User: My target is a DNA-binding response regulator of the OmpR family: MPETQVKPKVLVADDERVIADTLAIILNQSGFEATAVYSGEKAVETAKTLKPDMLISDVIMTDLNGIDAAIKIRALLPSCKILLFSGQAATADLLDRARVQGHEFEILAKPVHPQDLLARLRS

My starting nanobody is: QLQLVESGGGLVQAGGSMRLSCAASGSISGYDFGWHRQAPGKQRELVAAILIGGTAYDDSVKGRFTISRDNTKNTVYLQMNSLKVEDTAVYYCARLPFTPLLKIYWGQGTQVTVSS

Predicted complex (target, then binder):
Amino acid sequence: MPETQVKPKVLVADDERVIADTLAIILNQSGFEATAVYSGEKAVETAKTLKPDMLISDVIMTDLNGIDAAIKIRALLPSCKILLFSGQAATADLLDRARVQGHEFEILAKPVHPQDLLARLRS
Amino acid sequence: QLQLVESGGGLVQAGGSMRLSCAASGSISGYDFGWHRQAPGKQRELVAAILIGGTAYDDSVKGRFTISRDNTKNTVYLQMNSLKVEDTAVYYCARLPFTPLLKIYWGQGTQVTVSS
Repeated sequence: MPETQVKPKVLVADDERVIADTLAIILNQSGFEATAVYSGEKAVETAKTLKPDMLISDVIMTDLNGIDAAIKIRALLPSCKILLFSGQAATADLLDRARVQGHEFEILAKPVHPQDLLARLRS
Repeated sequence: QLQLVESGGGLVQAGGSMRLSCAASGSISGYDFGWHRQAPGKQRELVAAILIGGTAYDDSVKGRFTISRDNTKNTVYLQMNSLKVEDTAVYYCARLPFTPLLKIYWGQGTQVTVSS
């Protein structure tokens, strides 16, 4: 009998609700415990109580961008694995600014198909 | 420009079944689709998705709803069984932006009303 297994908790942040909801549903069916949020500020707030094992976030979001949210979440949860979605040259400035401050993140180029995301999370 | 047209909605009694259709103006092969719903005063929410890698369902409909596709008819379906009053909503078909294009395409919606 396998041991009781705690599902990794994943916070999915994207202001495109369709993307966030679809990824969360797929993750929930694939051995994760996923929660979708639709803004960077909500991602930081939710991380305080949810304490996710992983953050998957879009970079460009309307209130707090995904890089700044990820910096805040890393400060709260140093062990949280962070994956950012980047599809625009405009995110290069944000990534450079974070790098100067000592923060580097794993970047997945958009579009990221859910099956490719699952493969990356399991590797 | 892709067009999606939903049909098959209407009035149904609780416990009943209904099948929604989403006819695409072009090929659906190789693309991902979703059915979403929006009740009055609520946010539009994903109900079911059919992706290249499989299907996914919101917990509220799992076991009752089935998403499927027919690539030869360029049509996506939602079979809804054991309908509940809380399933009442406008149902929208969408092409999801996970394939090479970063654009979501929505249909105009079809009303589903479940009476007790």

How does it sit?

Reply: Structures and binding changes here are computed, reflecting a model's assessment of each interface rather than measurements. Numbering is sequential along each chain.

In CDR3, Phe98 nestles among target Ile19, Thr22, Leu23, His113 and Pro114, bridging a helix and a loop. CDR1's Asp32 hydrogen-bonds to target His113, while CDR2 meets target Ile26, Gln29 and Pro114. The framework lies along the target helix from Arg17 to Ile25.

User: Binder Asp32 bonds to target His113, Thr55 makes a backbone hydrogen bond with target Gln29, and Phe98 bridges helix and loop. So if I introduce Asp32→Gly + Thr55→Ser + Phe98→Trp, does binding go down?

Reply: Yes, predicted binding drops sharply, leaving no reliable pose. Glycine cannot make the side-chain bond and tryptophan may be too bulky, but their effects are not separated.

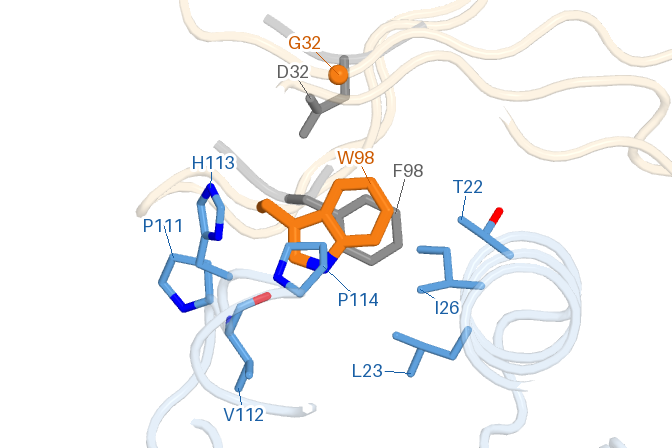
Phe98→Trp and Asp32→Gly near target Leu23, His113 and Pro114, with old side chains gray, new ones orange and target residues blue. Only one of the repeated predictions is pictured each time, with dashes for its possible hydrogen bonds; some don't hold up in repeat predictions, and the text doesn't count them.

User: Binder Ile52 grazes target His113, which Phe98 also contacts. Does Ile52→Pro + Phe98→Ile leave binding intact?

Reply: No, it severely impairs predicted binding, and the nanobody's placement becomes uncertain. Isoleucine may fail to replace the broad aromatic surface, though it is not changed alone.

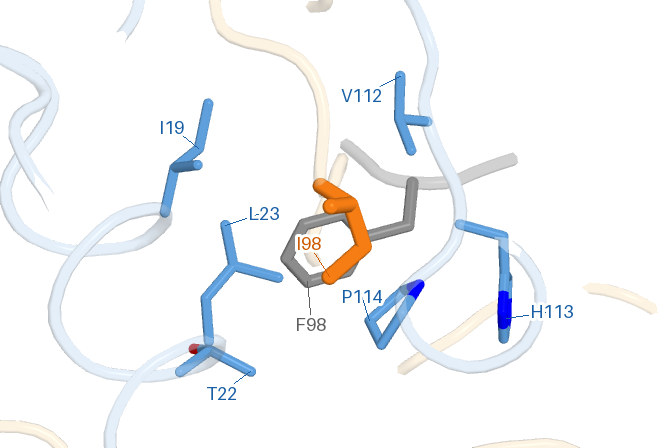
Phe98→Ile laid onto the earlier pose, near target Ile19, Leu23 and His113.

User: Binder Leu102 rests against target Pro111. Explain whether the Leu102→Asp variant gains or loses affinity compared with the running best.

Reply: It loses much of its predicted affinity, with no dependable pose. A carboxylate probably pays to shed water beside proline's nonpolar ring and gets little back.

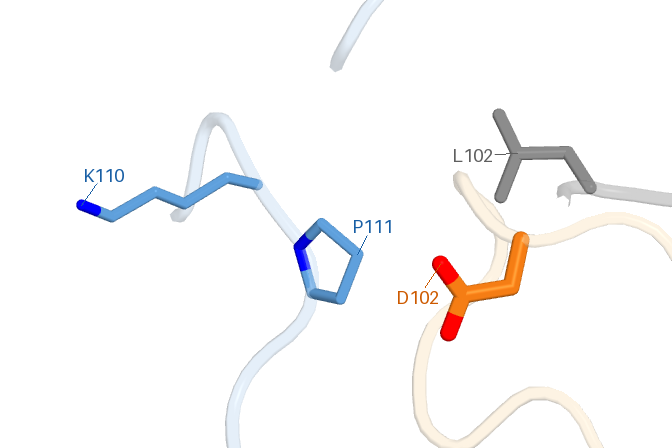
Leu102→Asp beside target Lys110 and Pro111.

User: Binder Ala49 and Pro100 brush target Thr22 and Pro111 respectively, and Pro97 sits against target Ile19. With Ala49→Leu + Pro97→Ile + Pro100→Leu, does binding go down?

Reply: Yes, it is predicted to drop steeply, and no clear arrangement emerges. Larger side chains may crowd the interface, and removing both prolines may loosen CDR3.

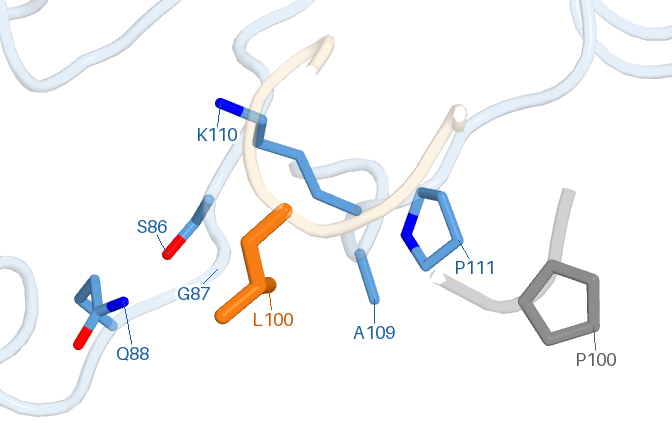
Pro100→Leu laid onto the earlier pose, near target Gln88, Lys110 and Pro111.

User: Binder Leu96 skims target Val18 and Thr22, while Pro97 and Phe98 share target Ile19. Does Leu96→Tyr + Pro97→Ile + Phe98→Val leave binding intact?

Reply: No, modelled binding is far weaker, without a trustworthy pose. The segment stays largely hydrophobic, which suggests that shape matters too.

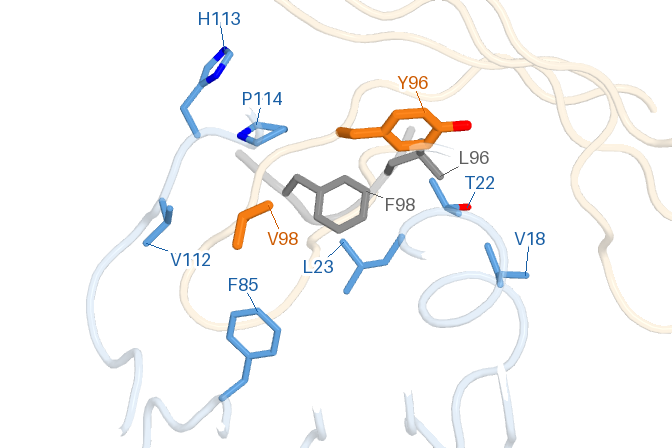
Phe98→Val and Leu96→Tyr near target Val18, Thr22 and His113.

User: Binder Ile104 leans on target Val18. Does the Ile104→Thr variant gain or lose affinity?

Reply: It gains predicted affinity and becomes the running best. Thr104 only lightly touches target Glu16 and Val18. A smaller, polar side chain may suit this boundary between acidic and nonpolar surface.

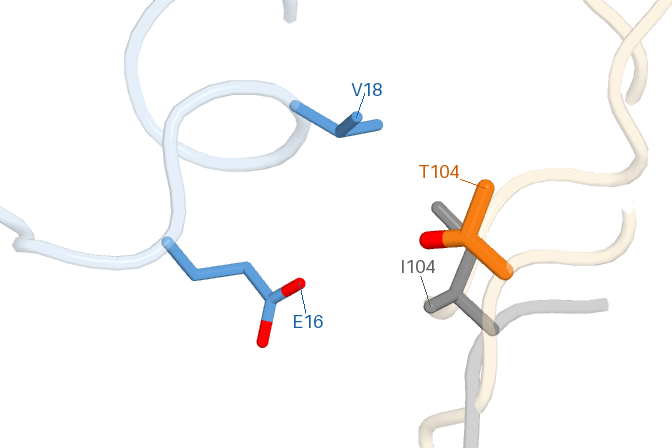
Ile104→Thr beside target Glu16 and Val18.

User: Binder Lys103 has no consistent target contact. So if I introduce Lys103→Arg, does binding go down?

Reply: No, predicted binding holds about steady. Arginine keeps the charge and likewise finds no lasting partner, probably explaining the tie. The running best retains lysine.

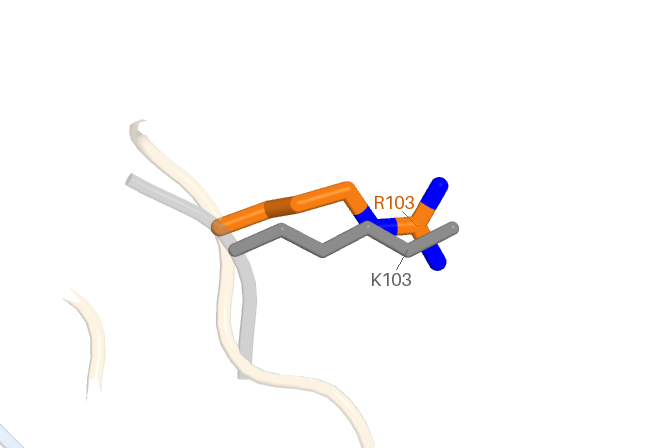
Lys103→Arg, with no target residue close enough to draw.

User: Binder Gly53 just reaches target Gln115. Does Gly53→Tyr leave binding intact?

Reply: No, it impairs predicted binding. Tyrosine lies against target His113 and Gln115, so the contacts do not explain the loss. CDR2 may need glycine's backbone freedom.

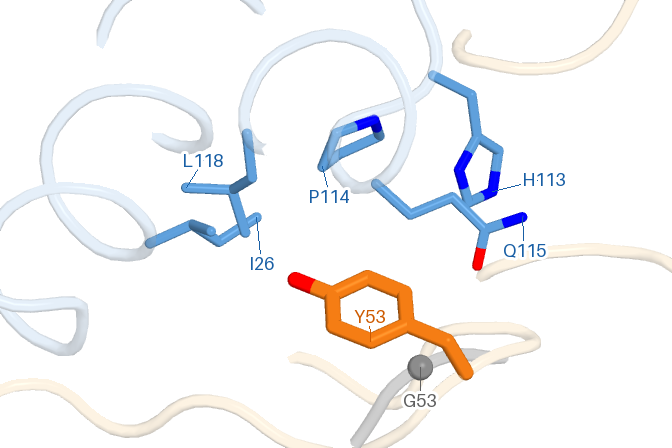
Gly53→Tyr near target His113, Pro114 and Gln115.

User: Binder Asp32 and Thr55 bond with target His113 and Gln29 respectively, and Leu51 covers target Ile26 and Pro114. Explain whether Asp32→Ser + Leu51→Met + Thr55→Asn gains or loses affinity.

Reply: It loses heavily in predicted affinity and cannot be placed with confidence. Serine may be too short for the histidine bond and methionine too flexible, but no single substitution can be blamed.

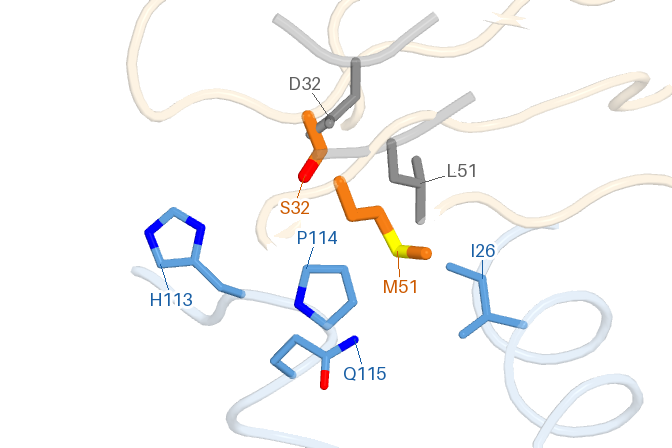
Leu51→Met and Asp32→Ser near target Ile26, His113 and Pro114.

User: Binder Pro97 presses on target Ile19. If I introduce Pro97→Arg, does binding go down?

Reply: Yes, predicted binding drops. Arginine meets target Pro111 instead, and the nanobody shifts. Binder Tyr31, Asp32 and Ala49 gain contacts with target His113, Pro114 and Ile26 respectively. However, the hydrogen bonds of binder Asp32 and Thr55 disappear, and Leu46 leaves target Asp21. The nonpolar patch probably suits a compact ring better than a long, charged chain.

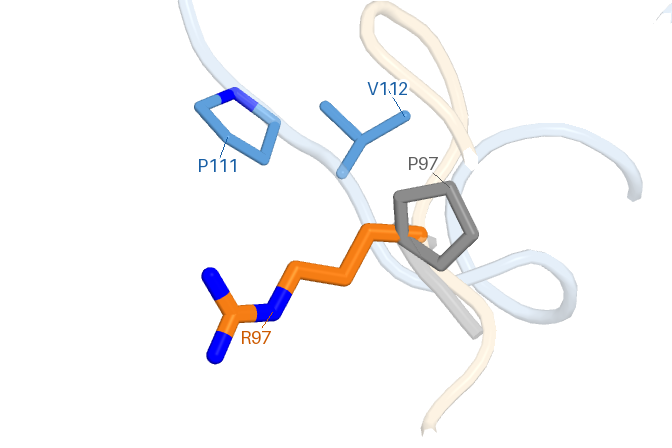
Pro97→Arg near target Pro111 and Val112, with the old binder laid onto the new pose.

User: Binder Pro100 grazes target Pro111, Lys103 has no regular partner, and Thr104 brushes target Glu16 and Val18. Does Pro100→Leu + Lys103→Ser + Thr104→Phe leave binding intact?

Reply: No, expected binding falls greatly, and the pose is unresolved. Phenylalanine may crowd the spot where threonine helps, although the other substitutions could contribute.

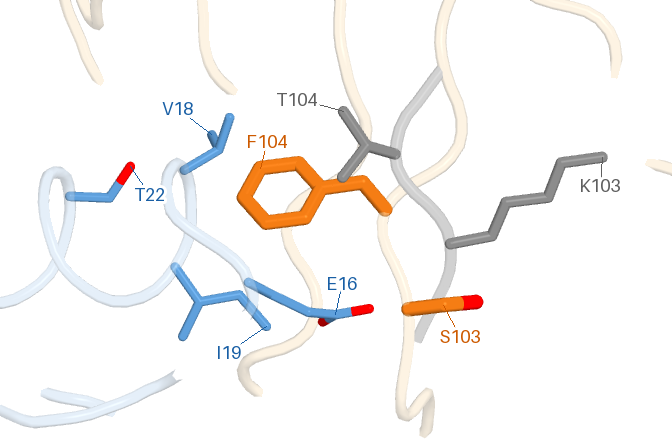
Thr104→Phe and Lys103→Ser, with target Glu16, Val18 and Ile19.

User: Binder Ile52 and Pro100 lightly touch target His113 and Pro111 respectively, while Leu101 makes no stable contact. Does Ile52→Pro + Pro100→Ser + Leu101→Pro gain or lose affinity against the running best?

Reply: It gains predicted affinity, and all three substitutions join Thr104. Pro52 still grazes target His113, while Ser100 and Pro101 have no steady partners. Binder Asp32 and Leu51 now pack against that histidine, so the new prolines may help by shaping the loops. Pro52's acceptability here also points toward Phe98→Ile as the trouble in their earlier pairing.

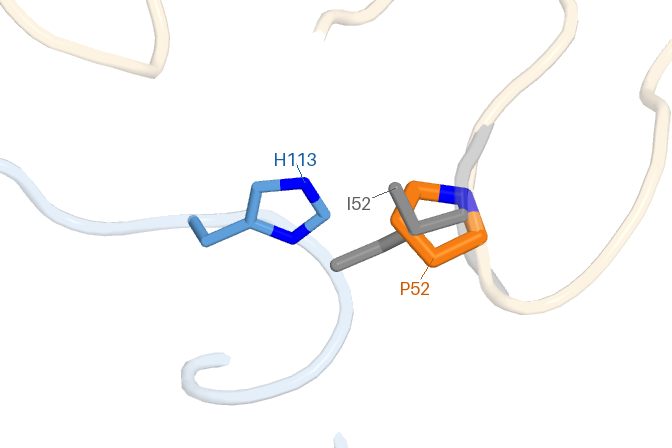
Ile52→Pro beside target His113.

User: Binder Tyr31 lacks a persistent contact, and Leu102 rests on target Pro111. So if I introduce Tyr31→Leu + Leu102→Pro, does binding go down?

Reply: No, predicted binding goes up, and both are carried forward. Leu31 remains unengaged and Pro102 only skims target Pro111, so contacts do not explain the gain. A stiffer CDR3 is plausible, but either substitution could be responsible.

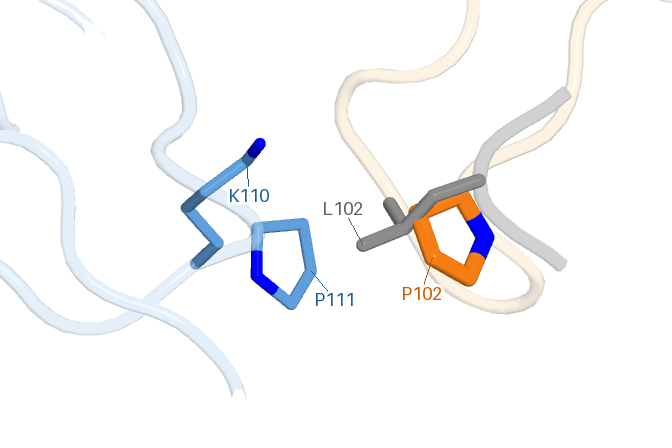
Leu102→Pro beside target Lys110 and Pro111.

User: Binder Pro97 now covers target Val18 and Ile19, and Thr104 just reaches that valine. Does Pro97→Glu + Thr104→Ile leave binding intact?

Reply: No, it badly impairs predicted binding. Glu97 holds no steady contact, and Ile104 takes over both target residues as the pose shifts. Binder Ala56 and Pro102 meet target Gln29 and Ile19 respectively, and Phe98 forms a backbone-to-backbone hydrogen bond with target Val112. Meanwhile, binder Leu46 leaves target Asp21, and Thr55 loses its bond to target Gln29. Moving the charge off nonpolar surface may drive this rearrangement.

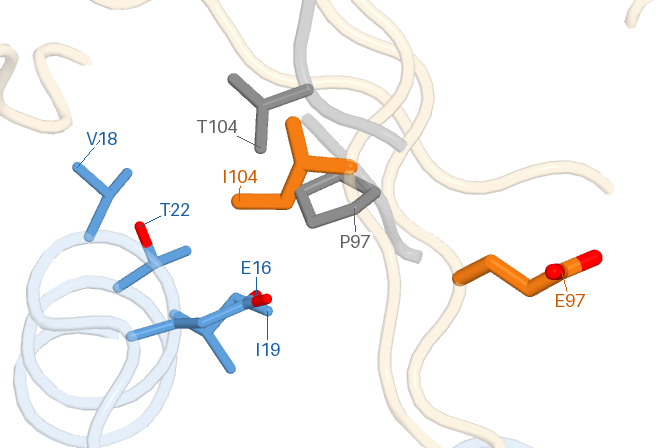
Thr104→Ile and Pro97→Glu near target Glu16, Val18 and Ile19.

User: Binder Leu51 contacts target Ile26, His113 and Pro114, while Thr99 brushes target Pro111 and His113. Explain whether Leu51→Phe + Thr99→Phe gains or loses affinity.

Reply: It loses predicted affinity. Phe51 gives up target His113, while Phe99 reaches target Leu23, Ile56, Asp58 and Phe85. The nanobody moves, gaining hydrogen bonds to target Glu16 and Arg17, but binder Pro97 leaves target Val18 and Ile19, and Leu46 leaves target Asp21. Accommodating the rings apparently costs more than it returns.

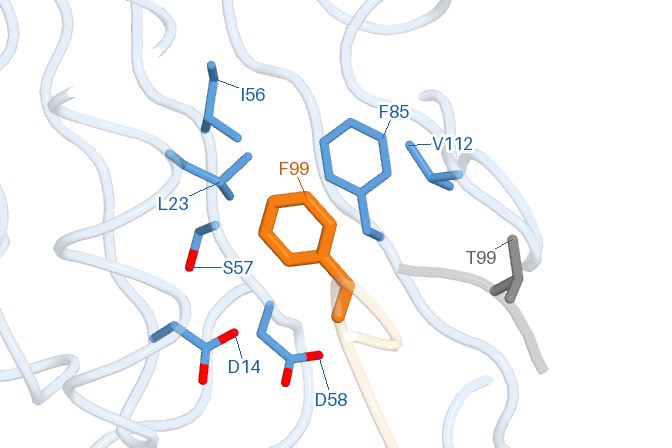
Thr99→Phe near target Leu23, Ile56, Asp58 and Phe85, with the old binder laid onto the new pose.

User: Binder Asp32 hydrogen-bonds to target His113. With Asp32→Ser alone, does binding go down?

Reply: Yes, modelled binding drops. Serine finds no lasting partner. Binder Phe98 trades packing against target His113 for a backbone hydrogen bond and picks up target Val112, while Pro97 loses target Val18. Aspartate's reach and charge probably help hold the histidine in place.

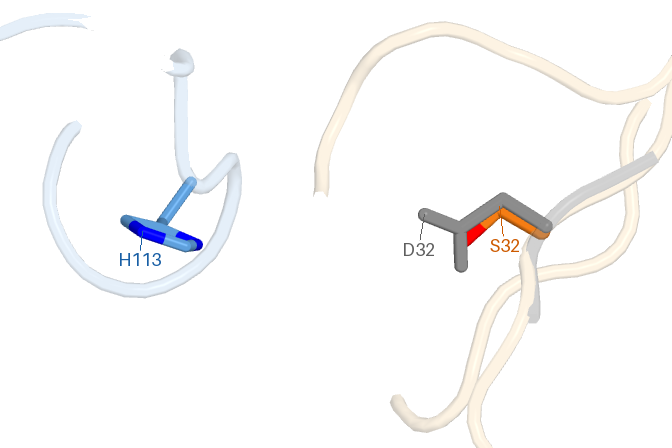
Asp32→Ser beside target His113.

User: Binder Pro97 lies against target Val18 and Ile19. Does Pro97→Glu by itself leave binding intact?

Reply: No, predicted binding is far poorer, with no convincing pose. Glutamate therefore does harm without Thr104→Ile. As with arginine, the likely causes are charge against nonpolar surface and the loss of proline's rigidity.

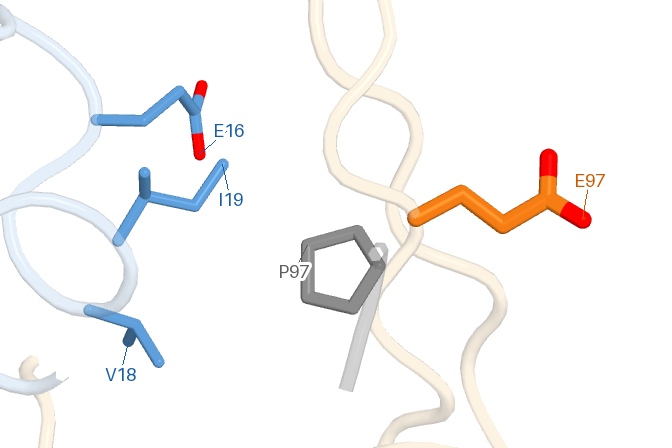
Pro97→Glu near target Glu16, Val18 and Ile19.

User: Which design is best overall, and what does this target want?

Reply: The best carries Tyr31→Leu + Ile52→Pro + Pro100→Ser + Leu101→Pro + Leu102→Pro + Ile104→Thr: QLQLVESGGGLVQAGGSMRLSCAASGSISGLDFGWHRQAPGKQRELVAAILPGGTAYDDSVKGRFTISRDNTKNTVYLQMNSLKVEDTAVYYCARLPFTSPPKTYWGQGTQVTVSS

Its predicted binding is far better than the starting design's, with moderate confidence in the interface.

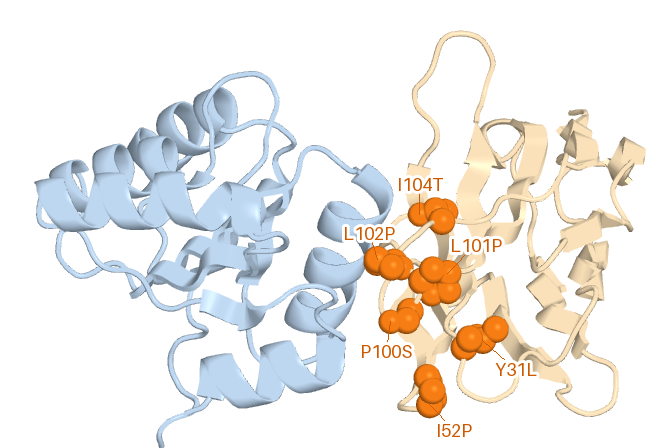
The whole final complex, with the target pale blue, the binder pale orange and side chains that differ from the start as orange spheres.

The predictions favor keeping the binder's central contacts: Phe98's aromatic ring between helix and loop, compact Pro97 on target Val18 and Ile19, aliphatic Leu51 on target Ile26, His113 and Pro114, and Asp32's carboxylate bonded to that histidine. Binder Thr55 and Tyr57 add backbone hydrogen bonds with target Gln29, while Gln43, Leu46, Ala56 and Trp106 line the target helix.

Around this core, they favor small, polar threonine at binder position 104, glycine at 53 and, as combinations, the proline-rich loop substitutions. They disfavor charge at 97, aspartate at 102, serine at 32, and added aromatic bulk in CDR2 and CDR3, even where it creates new contacts.